# Designing an antibody Fv against a DUF1816 protein

The target, a DUF1816 domain-containing protein from Pleurocapsales: MMTIDRSSDSSIDGKYWWVEIVTANPQCIYYFGPFQSSQEAQTMGPGYIEDLQAEGAKEIQASIKYCNPKQLTIFEGESC

The starting Fv: VH: EVQLVESGGGLVQPGGSLRLSCAASGYTFTSHRMNWVRQAPGKGLEWMGWIDPSSGRTIYADSVKGRFTFSLDTSKSTAYLQMNSLRAEDTAVYYCARSDELGSLDYWGQGTLVTVSS VL: DIQMTQSPSSLSASVGDRVTITCKASQNIWILLAWYQQKPGKAPKALIYSADNLESGVPYRFSGSGSGTDFTLTISSLQPEDFATYYCQQSLILPYTFGQGTKVEIK

The site combines a helical stretch of the target, from Q42 to A54, with loop residue I60 and strand residues V19 and Q61 to I64. VH faces mainly target E50, while VL spans helix and strands. Numbering runs sequentially along each chain. All structures and binding effects described here are computed, not measured.

## CDR-L3 and the surrounding loops

What happens with VH S31D and VL L32I/L94E?

Result: The candidate is predicted to bind far worse than the start. It has no reliable pose, so its contacts are unknown. Originally, VL L32 rests on target P46, VL L94 meets target Q53, and VH S31 has no lasting contact. Added negative charge may suit this acidic helix poorly, but no single mutation can be blamed.

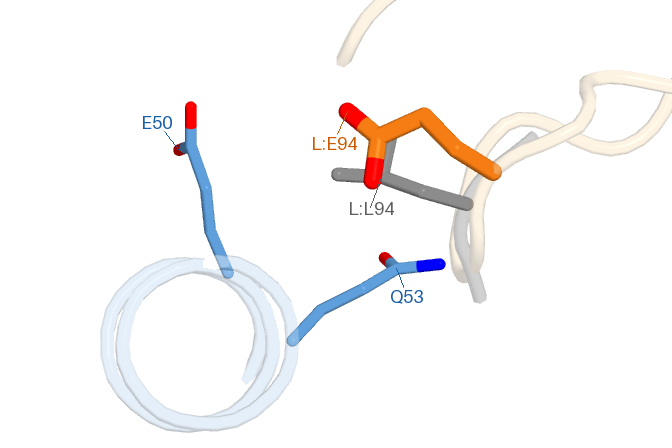
VL L94E near target E50 and Q53, with the old side chain gray, the new one orange and the target blue. In every panel, a dashed line is a polar contact in that particular model; the discussion ignores those that don't recur across predictions.

How about VH W50Y/L102V with VL L94Q?

Result: A large loss of affinity is expected, again without a dependable pose. VH W50 and L102 originally cover target E50 and P46. Shrinking both while making VL 94 polar may remove too much nonpolar surface. The starting design stays.

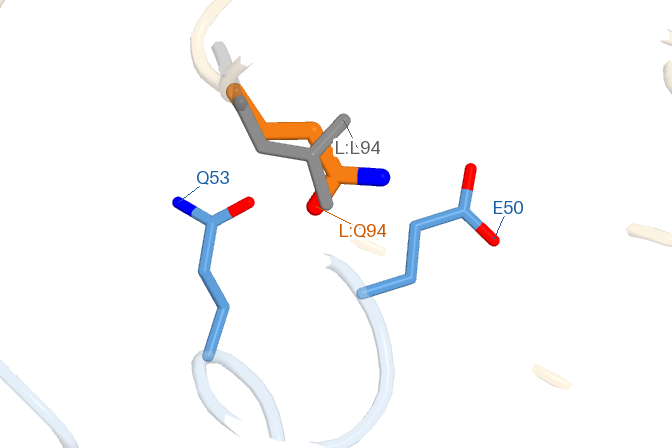
VL L94Q beside target E50 and Q53.

## The VL loops and VH R57

What does VL I31T/E55Q do?

Result: The pair is expected to enhance affinity and becomes the best design so far. In CDR-L1, I31 only grazes target Q42, whereas T31 hydrogen-bonds to it, a natural pairing of hydroxyl and amide. VL 55, in CDR-L2, has no stable contact before or after.

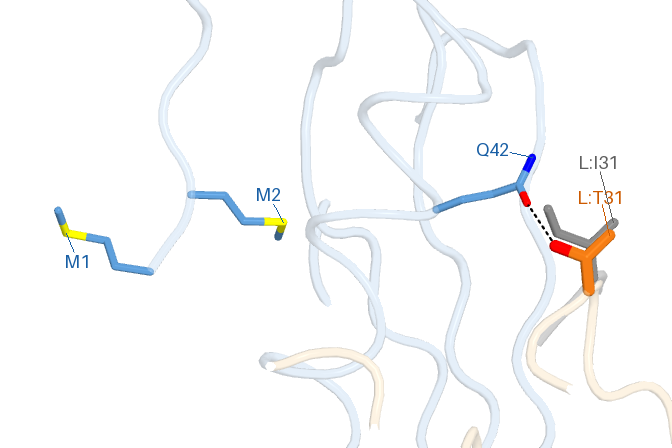
VL I31T with target M1, M2 and Q42.

Can lysine stand in for arginine, as in VH R57K?

Result: Predicted affinity is about unchanged, and the mutation is not kept. R57, in CDR-H2, forms salt bridges with target E50 and D51, while K57 merely brushes D51 and A54. VH L102 also loses contact with target T43. The contacts do not explain this tolerance, though the positive charge remains.

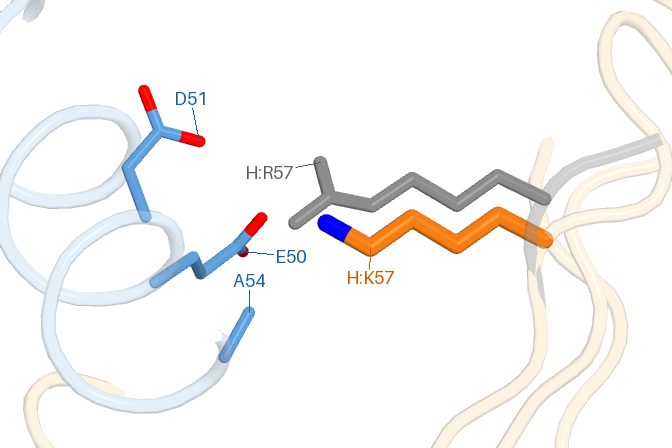
VH R57K near target E50, D51 and A54.

What follows from exchanging aromatic rings with VL W30F?

Result: This candidate is predicted to bind much worse. W30 lies against target V19, Q42, G45, I49, A62 and I64, and hydrogen-bonds to the A62 backbone. F30 still reaches Q42 and the strand, but loses V19, G45, I49 and that bond. The VL T31 bond to target Q42 also goes. Phenylalanine is smaller and has no ring NH, which probably explains the loss, despite new contacts from VL Q27 and L92.

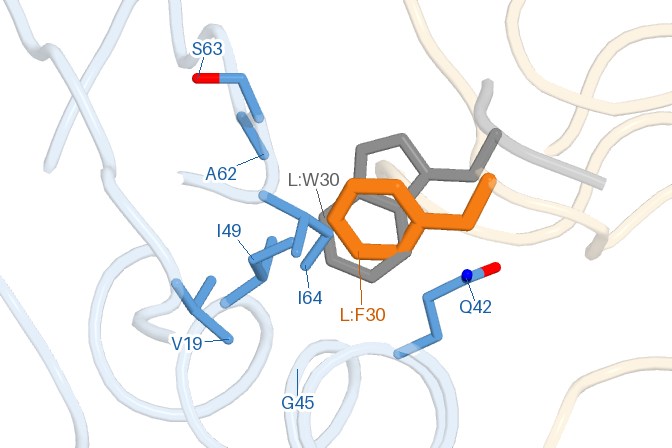
VL W30F among target V19, Q42, G45, I49, A62, S63 and I64.

How does VL L92A/I93V fare?

Result: Affinity is expected to fall sharply, and no trustworthy pose emerges. These CDR-L3 residues normally meet target I49 and I60, respectively. Shorter side chains may fail to reach that hydrophobic patch, though their separate effects are unknown.

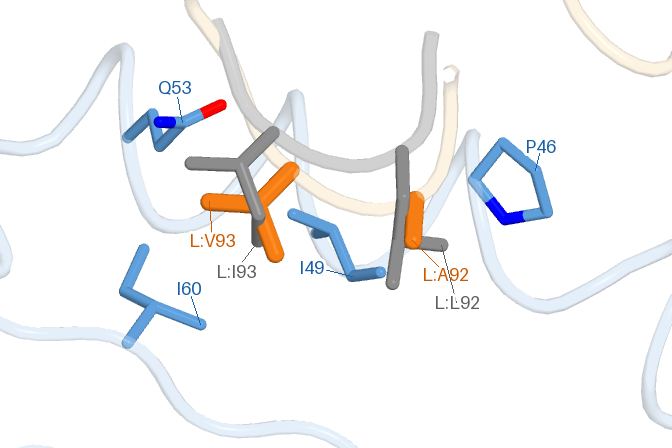
VL L92A/I93V with target P46, I49, Q53 and I60.

## VH and the target helix

What comes of VH L102F, in CDR-H3?

Result: The mutation is expected to reduce affinity. L102 sits against target T43 and P46, but F102 finds no lasting contact. VH W50 and R57 also lose their hold on target E50, suggesting that the bulky ring shifts VH against the helix.

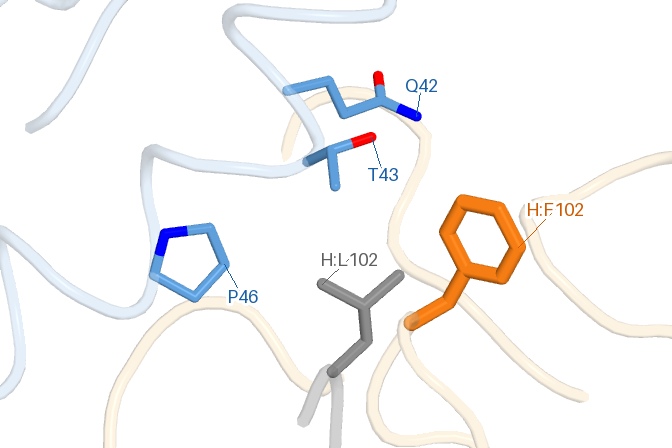
VH L102F near target Q42, T43 and P46.

And VH R33H, in CDR-H1?

Result: Binding is predicted to be far weaker, with no reliable pose. R33 forms a salt bridge with target E50. Histidine is shorter and mostly neutral at physiological pH, so it probably cannot replace that pairing.

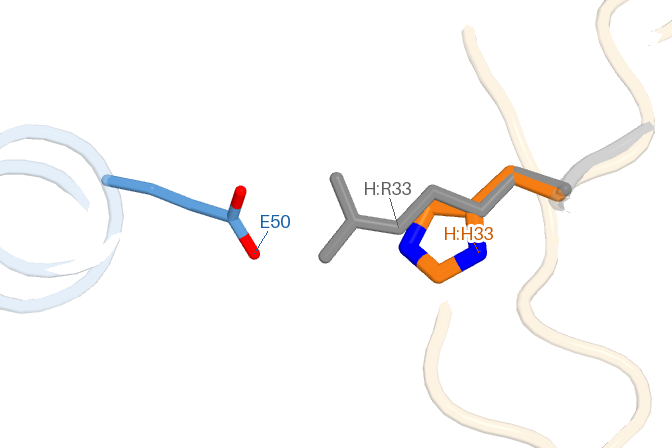
VH R33H laid onto the earlier design's pose, beside target E50.

What if VH R57K is combined with VL I93S?

Result: The combination is predicted to bind worse. Here K57 keeps a salt bridge to target E50, though not D51. S93 gives up the contact with target I60 and only skims I49 and Q53, while VL W30 loses target I49. A few new VL contacts appear nearby. Since R57K alone changes little, the small, polar serine is the likelier cause.

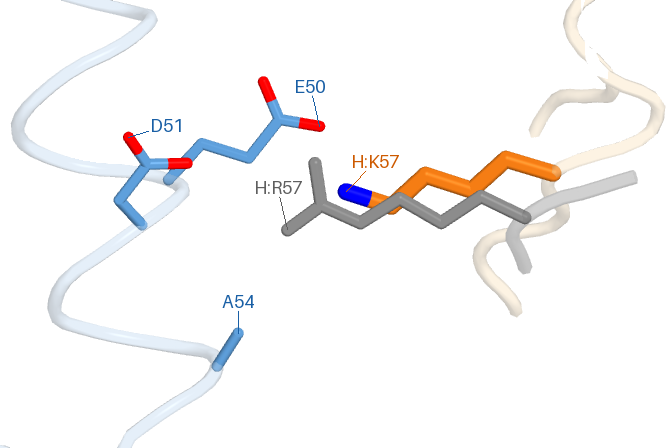
VH R57K with target E50, D51 and A54.

Where does VH R33K/L102T with VL Q55E lead?

Result: Lower affinity is predicted. VH K33 preserves the salt bridge to target E50, but VH T102 no longer holds T43 or P46, and VL 55 stays out of contact. VH R57 loses target E50, and VL Q27 loses its bond to the target I60 backbone. New contacts from VL 30, 31 and 94 apparently do not compensate, and the cause cannot be assigned to one mutation.

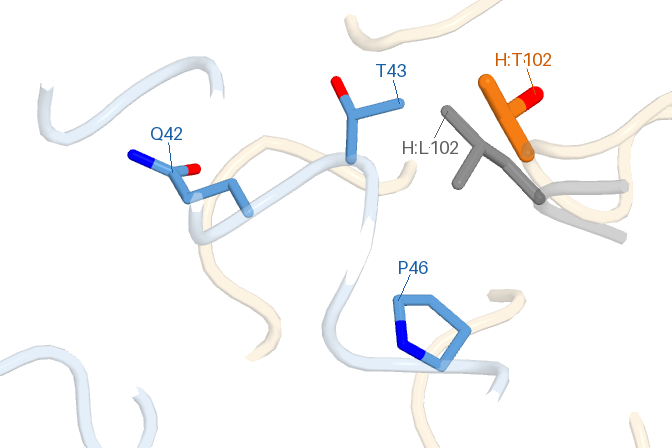
VH L102T near target Q42, T43 and P46.

## The light-chain loops and their heavy-chain neighbours

What does VL Q55E do alone?

Result: Predicted affinity hardly moves, so Q55 stays. Neither residue makes a lasting target contact. This reversal suggests that VL I31T supplies the earlier gain from I31T/E55Q.

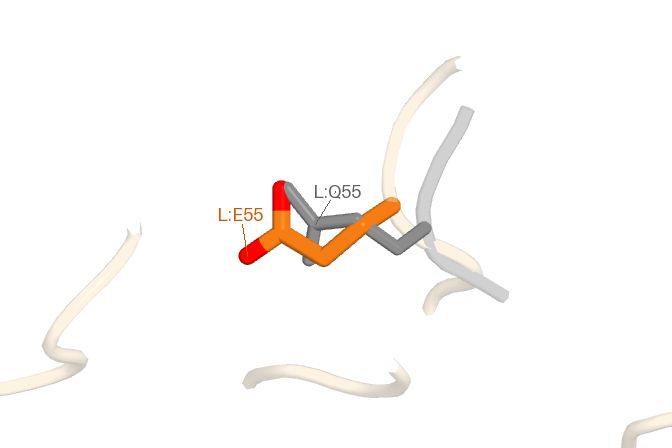
VL Q55E, with no target residue close enough to draw.

How does CDR-L1 respond to VL T31I/L32V?

Result: These mutations are expected to reduce affinity. I31 touches target Q42 but cannot make the threonine's hydrogen bond, and the shorter V32 loses target P46. VH R57 and L102 also lose packing against target E50 and T43. Either mutation could contribute.

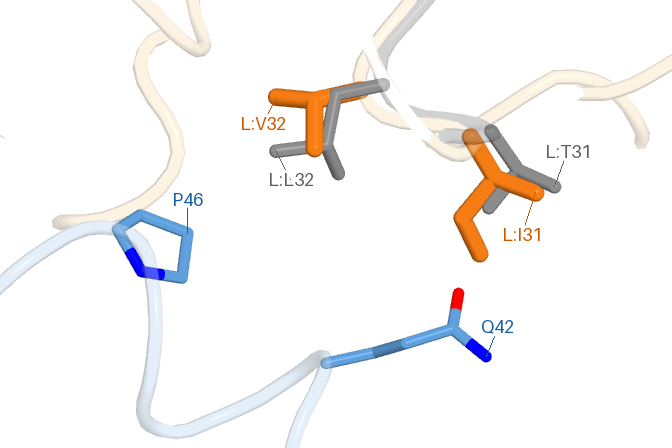
VL T31I/L32V with target Q42 and P46.

What about VH R33L with VL I93T?

Result: The candidate is predicted to bind far worse and has no dependable pose. Leucine removes the charge facing target E50, while threonine offers less hydrophobic surface to target I60. Both changes are plausible causes.

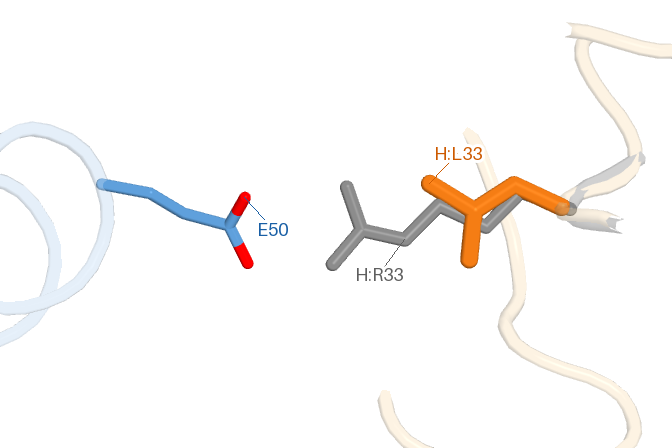
VH R33L laid onto the earlier design's pose, beside target E50.

What is the effect of VL L94Y?

Result: It is expected to enhance affinity, giving a new best design so far. L94 holds target Q53 through a backbone hydrogen bond. Y94 keeps that bond, lies against both E50 and Q53, and adds a hydrogen bond to E50. A ring tipped with a hydroxyl seems well suited to these long polar side chains, even though VH L102 loosens from target T43.

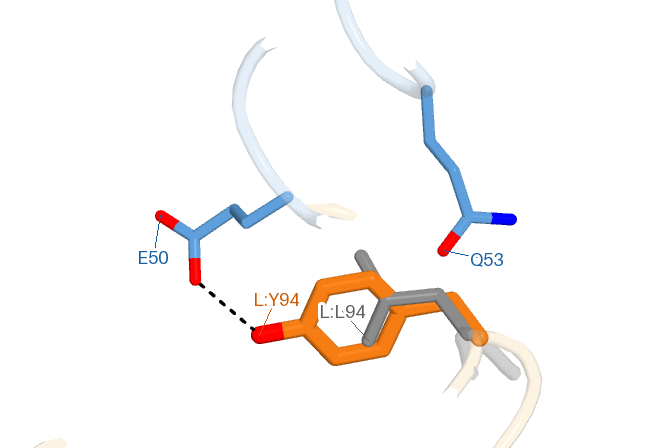
VL L94Y with target E50 and Q53.

What happens with VH S99A/L102A and VL L32Y?

Result: This candidate is predicted to bind better, and all three mutations are kept. VL Y32 retains the contact with target P46 and adds a hydrogen bond to the Q42 backbone. VH 99 has no stable contact either way, and VH A102 gives up only faint contacts with target T43 and P46. VL W30 trades target P46 for S63. The tyrosine's new bond is a plausible source of the gain, but it is not tested alone.

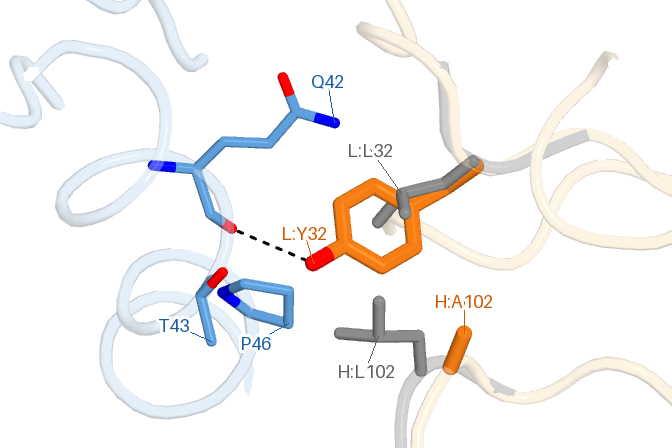
VL L32Y and VH L102A with target Q42, T43 and P46.

## The resulting interface

The best design overall carries VH S99A/L102A and VL I31T/L32Y/E55Q/L94Y. It has a confidently modelled interface and is predicted to bind far better than the start.

Its sequence: VH: EVQLVESGGGLVQPGGSLRLSCAASGYTFTSHRMNWVRQAPGKGLEWMGWIDPSSGRTIYADSVKGRFTFSLDTSKSTAYLQMNSLRAEDTAVYYCARADEAGSLDYWGQGTLVTVSS VL: DIQMTQSPSSLSASVGDRVTITCKASQNIWTYLAWYQQKPGKAPKALIYSADNLQSGVPYRFSGSGSGTDFTLTISSLQPEDFATYYCQQSLIYPYTFGQGTKVEIK

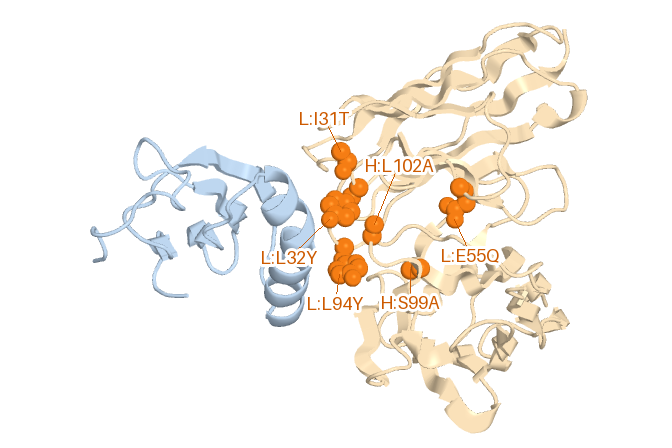
The final complex, with the target pale blue, the binder pale orange and side chains that differ from the start as orange spheres.

The predictions favor tryptophan at VL 30, spanning the target's helix and strands and bonding to the A62 backbone. Beside it, they favor hydroxyl-bearing residues: threonine at VL 31 for target Q42, tyrosine at VL 94 for E50 and Q53, and probably tyrosine at VL 32 for P46 and the Q42 backbone. VL L92 and I93 provide hydrophobic cover for target I49 and I60.

Around target E50, they favor arginine at VH 33, accompanied by VH W50 and a positive residue at VH 57, where lysine is tolerated. VL 55 accepts glutamate or glutamine, and VH 102 can be small, at least alongside VH A99 and VL Y32. The predictions argue against phenylalanine at VL 30 or VH 102, losing the charge at VH 33, and shrinking the VL 92 and 93 pair.